# A minibinder on the strands and loops of a DUF6916 protein

The starting design is a helical minibinder of 88 residues, set against a DUF6916 domain-containing protein from Alphaproteobacteria.

Target sequence: MTDLSTLVLDSFAPHVGTAFVLEHPEVQETFTLVDATALSSHDHPMKKRDPFSLFFHGSRTDIQFNQQILPLKHEVMGELEIFVVPIARNDDGTIRYQAVFN

Starting binder sequence: NLGFNSLRYRELSEPSRELMSKILMGIEDEEQYRLLMKMARATQRAMRGEISEEEMRRELERIGEEFRRAMGLSEEDFRIFLEFMMPQ

Co-folded model of the target and the binder:
Amino acid sequence: MTDLSTLVLDSFAPHVGTAFVLEHPEVQETFTLVDATALSSHDHPMKKRDPFSLFFHGSRTDIQFNQQILPLKHEVMGELEIFVVPIARNDDGTIRYQAVFN
Amino acid sequence: NLGFNSLRYRELSEPSRELMSKILMGIEDEEQYRLLMKMARATQRAMRGEISEEEMRRELERIGEEFRRAMGLSEEDFRIFLEFMMPQ
Repeated sequence: MTDLSTLVLDSFAPHVGTAFVLEHPEVQETFTLVDATALSSHDHPMKKRDPFSLFFHGSRTDIQFNQQILPLKHEVMGELEIFVVPIARNDDGTIRYQAVFN
Repeated sequence: NLGFNSLRYRELSEPSRELMSKILMGIEDEEQYRLLMKMARATQRAMRGEISEEEMRRELERIGEEFRRAMGLSEEDFRIFLEFMMPQ
């Protein structure tokens, strides 16, 4: 399991457009990373990492995950635990999720 | 722990989802982020059976109040946020 505290925006940016697969014994879902963006950083002493946000789209239209830490697997980045929040329903019925790293 | 992490497809209103995005984008410092992640970890541990539901609720109440104050959230906005955190 990758240590999330070492990940930065550039860790994810090359993987925009790729799939992060939910690891769950009963539920199948794939989260496509659709965007990775820097967030505004206020002047704070001793910040360890510049904040950033990831946006994922689920593939199903019949399920919306509540905000929670999801165990995901990516072919390059390996296994990650990412806290996601559903923030919108897309026009095609899938759900858009946001994950913030600070 | 049965029932905590089954299928989650309850439709939430557009204003609620917009509020969640506003709260996440409002995180400005490491303390706010740390408190958010503590709440997320408490829920995760309960869903794995590592702590009881009672212990999870106690932690969410305690840590959540700190988070609400740190973020400057109204009680109503925070209540909605917690509903998004709670297992079904």

The binder's first helix lays Arg17, Met20, Ser21 and Leu24 across a largely nonpolar stretch of target strands that includes Val85, Pro86, Ile87 and Val100. Its second helix covers target Ile69 and Phe83, while its fourth meets target Gln67. The binder's N-terminal loop runs beside the target loop around Gln64 and Asn66.

All structures and binding changes described here come from computational modelling, and none is measured. Each variant is built on and compared with the baseline, the best design so far.

## Y9F + E11D + M47L + R48Y

These four substitutions reduce predicted binding, and the model cannot place the variant reliably. In the baseline, Tyr9 rests on target Ile63, Met47 is marginal, and Glu11 and Arg48 form salt bridges with target Arg89 and Glu81, respectively. Aspartate has less reach and tyrosine lacks the positive charge, so both bridges may suffer.

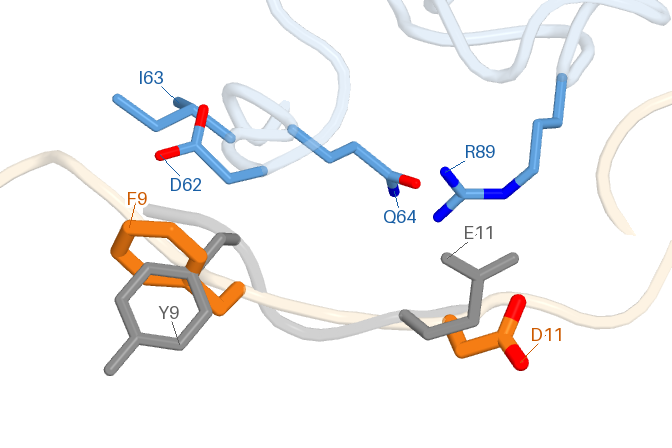
Y9F and E11D near target Ile63 and Arg89, with old side chains gray, new ones orange and target residues blue. These views use one predicted model apiece and draw its polar contacts as dashes; a bond that most other predictions lack is treated as absent in the text.

## L36V + R41P

This pair brings a large predicted loss, with no dependable pose. Both positions lie in helix 2, where Leu36 contacts target Phe83 and Arg41 lies against target Ile69 while pairing with Glu81. Proline removes the charge and probably distorts the helix, and the shorter valine may add to the damage.

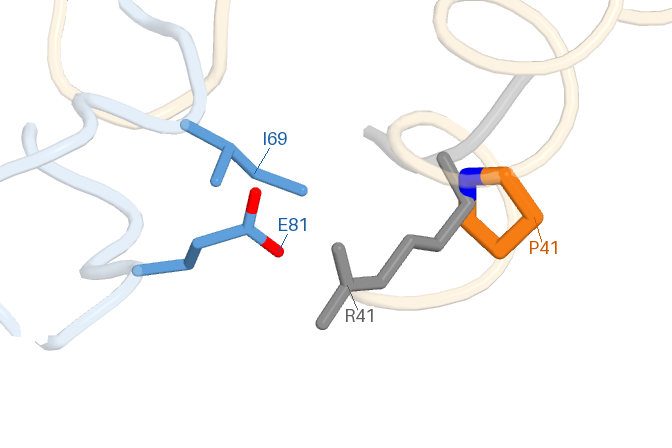
R41P laid onto the baseline pose, beside target Ile69 and Glu81.

## R17A + M37R

The variant is a much poorer predicted binder, and its position on the target is uncertain. Arg17 in helix 1 normally spans target Pro86, Ile87 and Ala88, a distance alanine is unlikely to cover. In helix 2, M37R puts a charge where methionine met the ring of target Phe83.

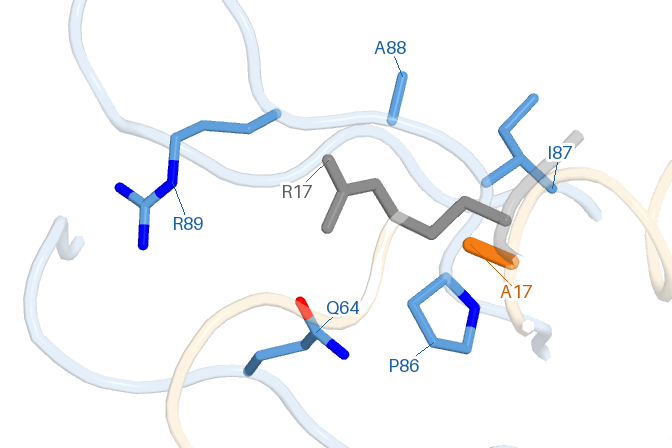
R17A laid onto the baseline pose, near target Pro86, Ile87 and Ala88.

## N5T + E28N

Predicted binding is sharply reduced, and no convincing complex emerges. Asn5 only grazes the target, whereas Glu28, in the loop after helix 1, hydrogen-bonds to target His42 and, through a backbone group, to Lys47. The shorter, neutral asparagine is the likelier culprit, although the pair does not isolate it.

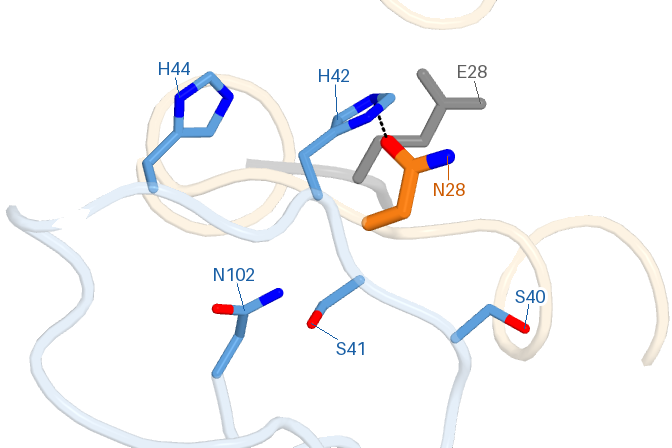
E28N near target Ser41, His42 and His44.

## L7A + E28L

Together these are predicted to be highly damaging, leaving the pose unresolved. Leu7 has only a glancing contact with target Ile63. Leucine at binder position 28 cannot offer a side-chain hydrogen bond to target His42, so this site may favor glutamate's length and polarity.

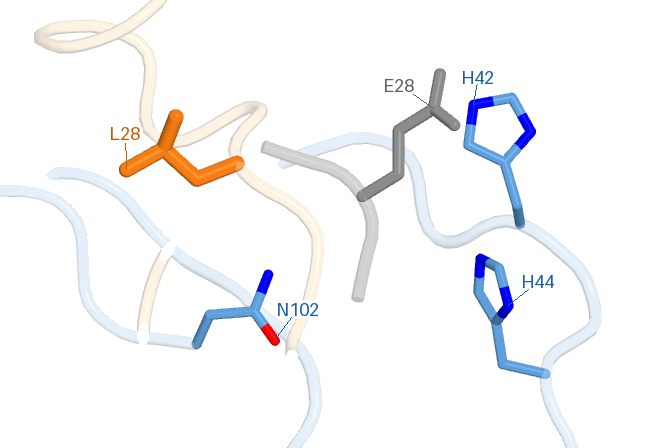
E28L laid onto the baseline pose, near target His42 and His44.

## S6N + L12R

Predicted binding is improved. The new loop residues make little contact themselves: Asn6 brushes target Asp62, which serine did not, and Arg12 skims target Asn66 as well as the Gln64 that leucine touched. The pose shifts, however, bringing binder Leu2 against target His24 and giving binder Gly3 hydrogen bonds to target Asn66 and Gln68. The gain may come from this reseating of the N-terminus, and both substitutions enter the baseline.

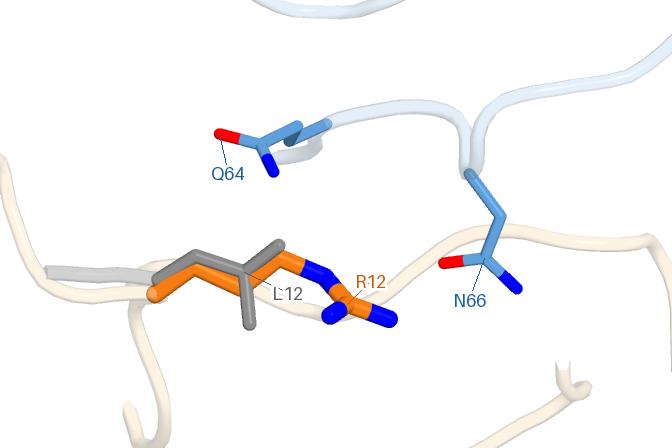
L12R beside target Gln64 and Asn66.

## L7R

L7R gives a predicted loss. In the current pose, Leu7 nestles among target Asp62, Ile63, Gln64 and Ile95 and shares a backbone hydrogen bond with Asp62. Arginine keeps no stable contact, and the nearby bond from binder Asn5 to target Asn66 disappears. A hydrophobic side chain here appears to help anchor the loop.

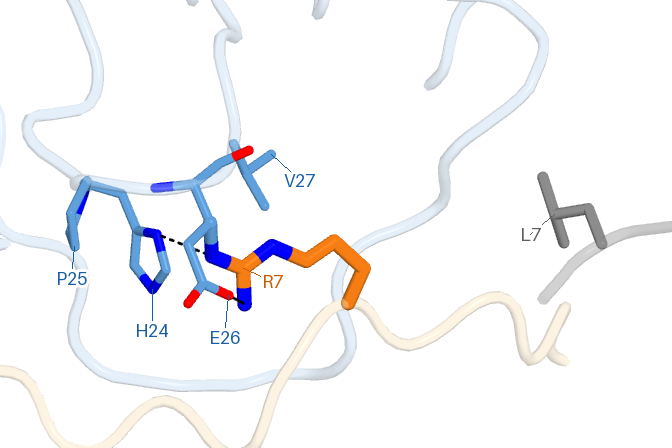
L7R near target His24 and Val27, with the old binder laid onto the new pose.

## L2I + L24F

Predicted binding falls steeply, and the model finds no trustworthy arrangement. The baseline's Leu2 touches target His24 and Val27, while its Leu24, in helix 1, fits against target Val85, Gln98 and Val100. Both replacements stay hydrophobic, which suggests a problem of shape, perhaps from the bulkier phenylalanine.

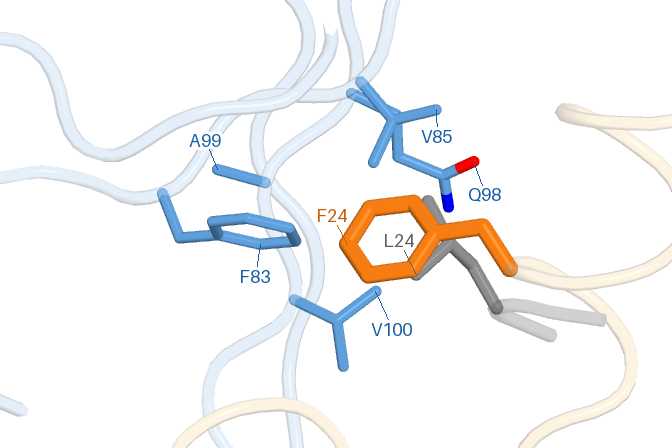
L24F among target Phe83, Val85, Gln98 and Val100.

## F84I

The F84I variant is a poorer predicted binder. Phe84 in helix 4 lies against target Gln67, whereas isoleucine makes only faint contact with Gln67 and Val85. Some hydrogen bonds form elsewhere, but others break, including that from binder Gln44 to target Glu81. A broad ring probably covers this surface better than a compact branched chain.

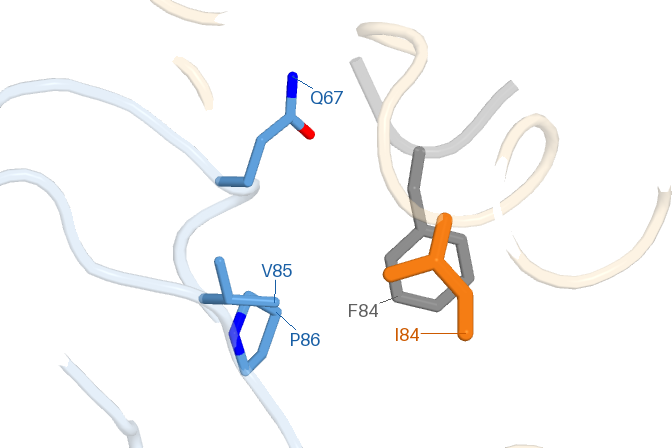
F84I near target Gln67, Val85 and Pro86.

## F4K + Y33H

A large predicted loss follows, with no well-defined binding mode. Phe4 in the N-terminal loop had contacted target Ile63 and Phe65, and Tyr33 in helix 2 had covered target Phe101 and Asn102. Charged lysine and the smaller, more polar histidine could each weaken that packing.

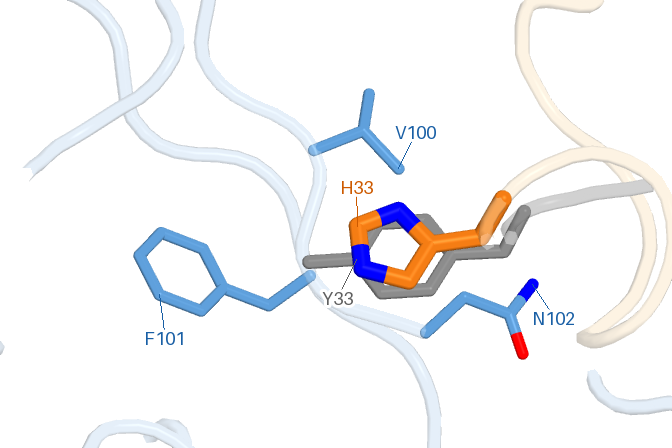
Y33H laid onto the baseline pose, beside target Val100, Phe101 and Asn102.

## N6Q + L7A + R17V + A40Y

This combination greatly reduces predicted binding and yields no credible pose. Asn6 is peripheral, but the other substitutions trim the Leu7 anchor, shorten the side chain spanning target Pro86 to Ala88, and put a large ring where Ala40 meets target Ile69 and Phe83. Their effects cannot be separated.

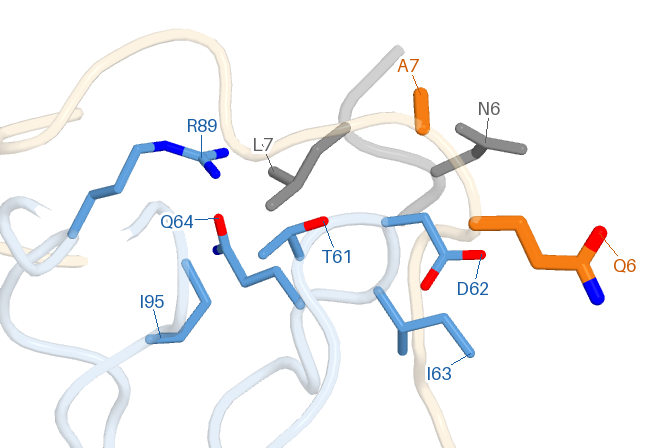
L7A and N6Q near target Asp62, Ile63, Gln64 and Ile95.

## A40W + F84N

The pair is predicted to be severely damaging, and the binder cannot be positioned with confidence. Ala40 in helix 2 already touches target Ile69 and Phe83 with just a methyl group, so tryptophan probably lacks room. Asparagine also removes the binder ring that covered target Gln67.

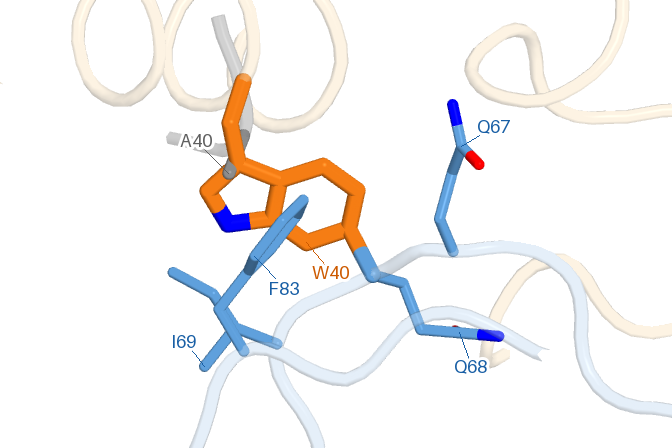
A40W beside target Ile69 and Phe83.

## R17M

R17M is predicted to be advantageous. Methionine gives up arginine's hydrogen bond to target Gln64 but keeps the packing on Pro86, Ile87 and Ala88, a nonpolar patch that plausibly suits a long, uncharged chain. The pose shifts again. Binder Leu2 and Gly3 release their contacts with target His24, Asn66 and Gln68, while binder Leu7 moves onto target His24 and Val27 and binder Arg8 pairs its backbone with that of target Asn66. Met17 is carried forward.

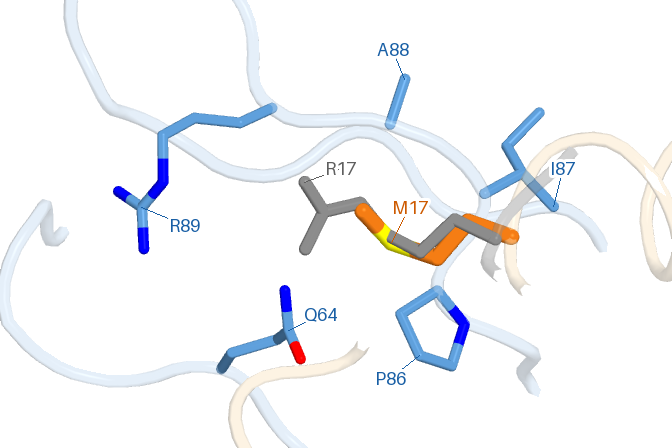
R17M near target Gln64, Pro86, Ile87 and Ala88.

## R8Q + K38E + F78Y + E83D

This variant is a better predicted binder. Gln8 preserves arginine's backbone hydrogen bonds to target Asn66 and Gln68, and binder positions 38, 78 and 83 have no lasting target contact before or after. Elsewhere, binder Arg48 regains its salt bridge with target Glu81, and backbone hydrogen bonds are both made and lost. The substituted residues' own contacts do not explain the gain, but all four join the baseline.

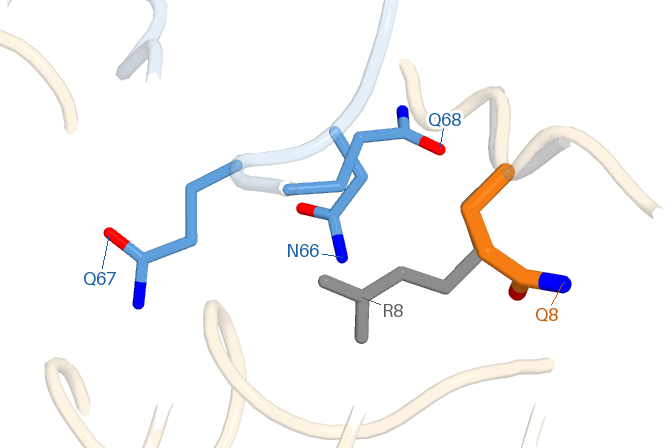
R8Q beside target Asn66, Gln67 and Gln68.

## M17L + I27A

Predicted binding is reduced. Leu17 keeps methionine's three target partners and adds Gln64, while Ala27 loses isoleucine's light touch on target Ser40. The salt bridge from binder Glu11 to target Arg89 also breaks, although other loop contacts form. With the packing at position 17 retained, the cause is unclear.

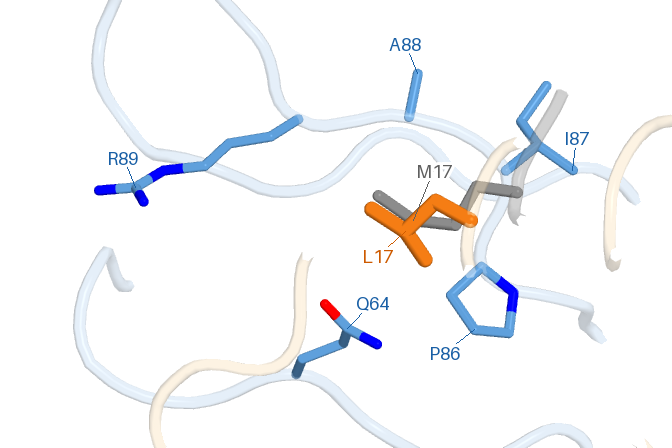
M17L near target Gln64, Pro86, Ile87 and Ala88.

## L7I + R10Y + L24F + R41H

The result is a large predicted loss. Ile7 lets go of target His24, Val27 and Phe65, and Tyr10 lacks arginine's backbone pairing with target Gln64. Phe24 trades target Gln98 for Phe83, and binder Ser21 loses its hydrogen bond to that glutamine. His41 sits more firmly on target Ile69 than arginine did, but this seems too little to offset disruption along the loop and helix 1.

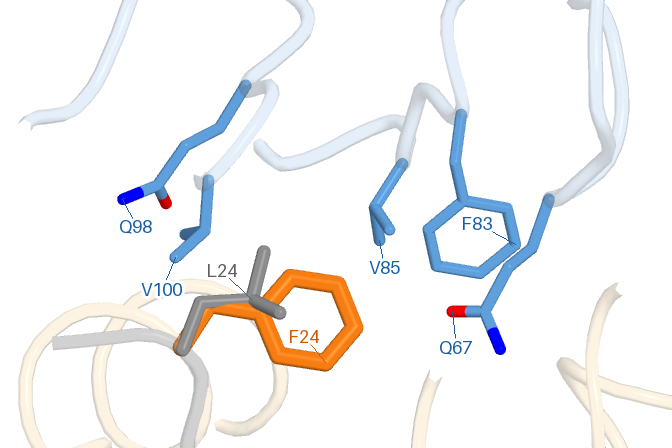
L24F near target Phe83, Val85, Gln98 and Val100.

## F4E + G64A

These substitutions produce a predicted gain. Glu4 abandons phenylalanine's contact with target Pro25, and binder position 64, in helix 3, stays clear of the target. Binder Gln8 and Arg12 gain hydrogen bonds to target Asn66 and Gln67, respectively, while helix 4 loses backbone bonds to Asn66. Glutamate may suit an exposed loop position, and alanine generally stabilizes a helix relative to glycine, but either benefit is conjecture. Both are kept.

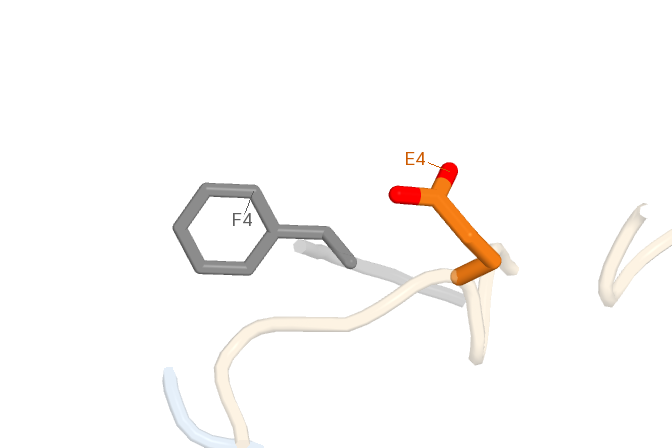
F4E with the old binder laid onto the new pose and no target residue close enough to be drawn.

## R10H

R10H is predicted to be tolerated, with essentially no change. Like arginine, histidine pairs its backbone with that of target Gln64 and rests against Asn66, suggesting that arginine's charge is dispensable here. The baseline retains Arg10.

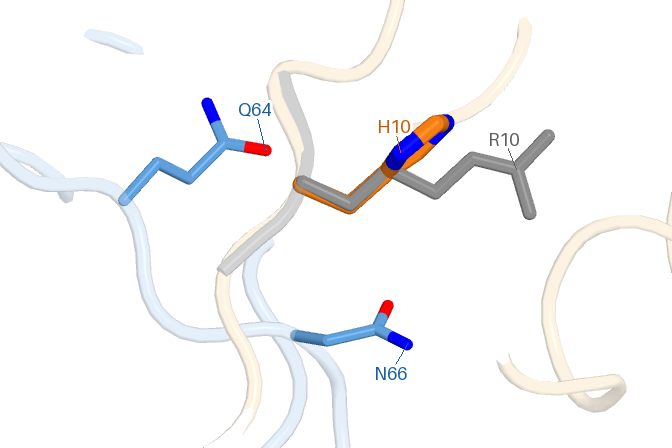
R10H beside target Gln64 and Asn66.

## L24V + E30L

Predicted binding is greatly reduced. Val24 keeps target Val85 and picks up Ile87 but no longer reaches Gln98 or Val100. Leu30, in helix 2, engages target Pro51 and Asn102 where glutamate made only slight contacts. The pose shifts, and the hydrogen bonds just gained by binder Gln8 and Arg12 are lost. Valine may be too short to keep helix 1 seated, though E30L could also drive the movement.

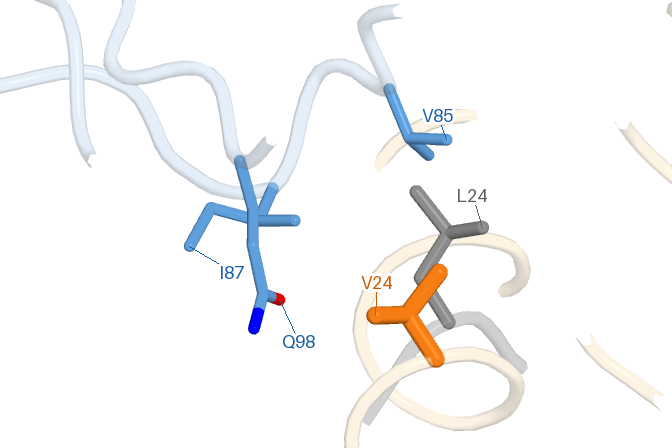
L24V near target Val85, Ile87 and Gln98, with the old binder laid onto the new pose.

## The final design

The best design carries F4E + S6N + R8Q + L12R + R17M + K38E + G64A + F78Y + E83D. It is a far better predicted binder than the starting design, and its interface is modelled with confidence.

Final binder sequence: NLGENNLQYRERSEPSMELMSKILMGIEDEEQYRLLMEMARATQRAMRGEISEEEMRRELERIAEEFRRAMGLSEEDYRIFLDFMMPQ

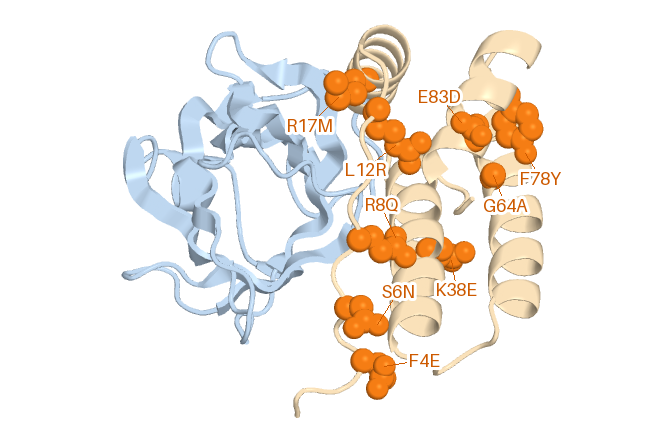
The final complex, with the target pale blue, the binder pale orange and the side chains that differ from the start as orange spheres.

## What this target wants from a binder

The predictions favor closely fitting nonpolar side chains over the target's strands. In the binder, these are a long, uncharged Met17 across target Pro86 to Ala88, Met20 and Leu24 on target Val85, and Leu36, Met37 and a small Ala40 around target Phe83. Aromatic Tyr33 covers the target's C-terminal residues, and Phe84 covers target Gln67.

Along the target's loops, the model favors a hydrophobic anchor at binder Leu7, followed by hydrogen bonds from binder residues 8, 10 and 12 to the target's Gln64 to Gln68 segment. Many of these use the backbone, and position 10 accepts histidine. At the edges, binder Glu11 and Arg48 complement target Arg89 and Glu81, and Glu28 lies by the target loop around Ser41.

The predictions argue against a charge at binder position 7 and against exchanging Phe84 for isoleucine. Less certainly, because these substitutions came in combinations, they disfavor resizing Leu24, enlarging Ala40, cutting position 17 down to alanine or valine, replacing Glu28 and putting proline into helix 2.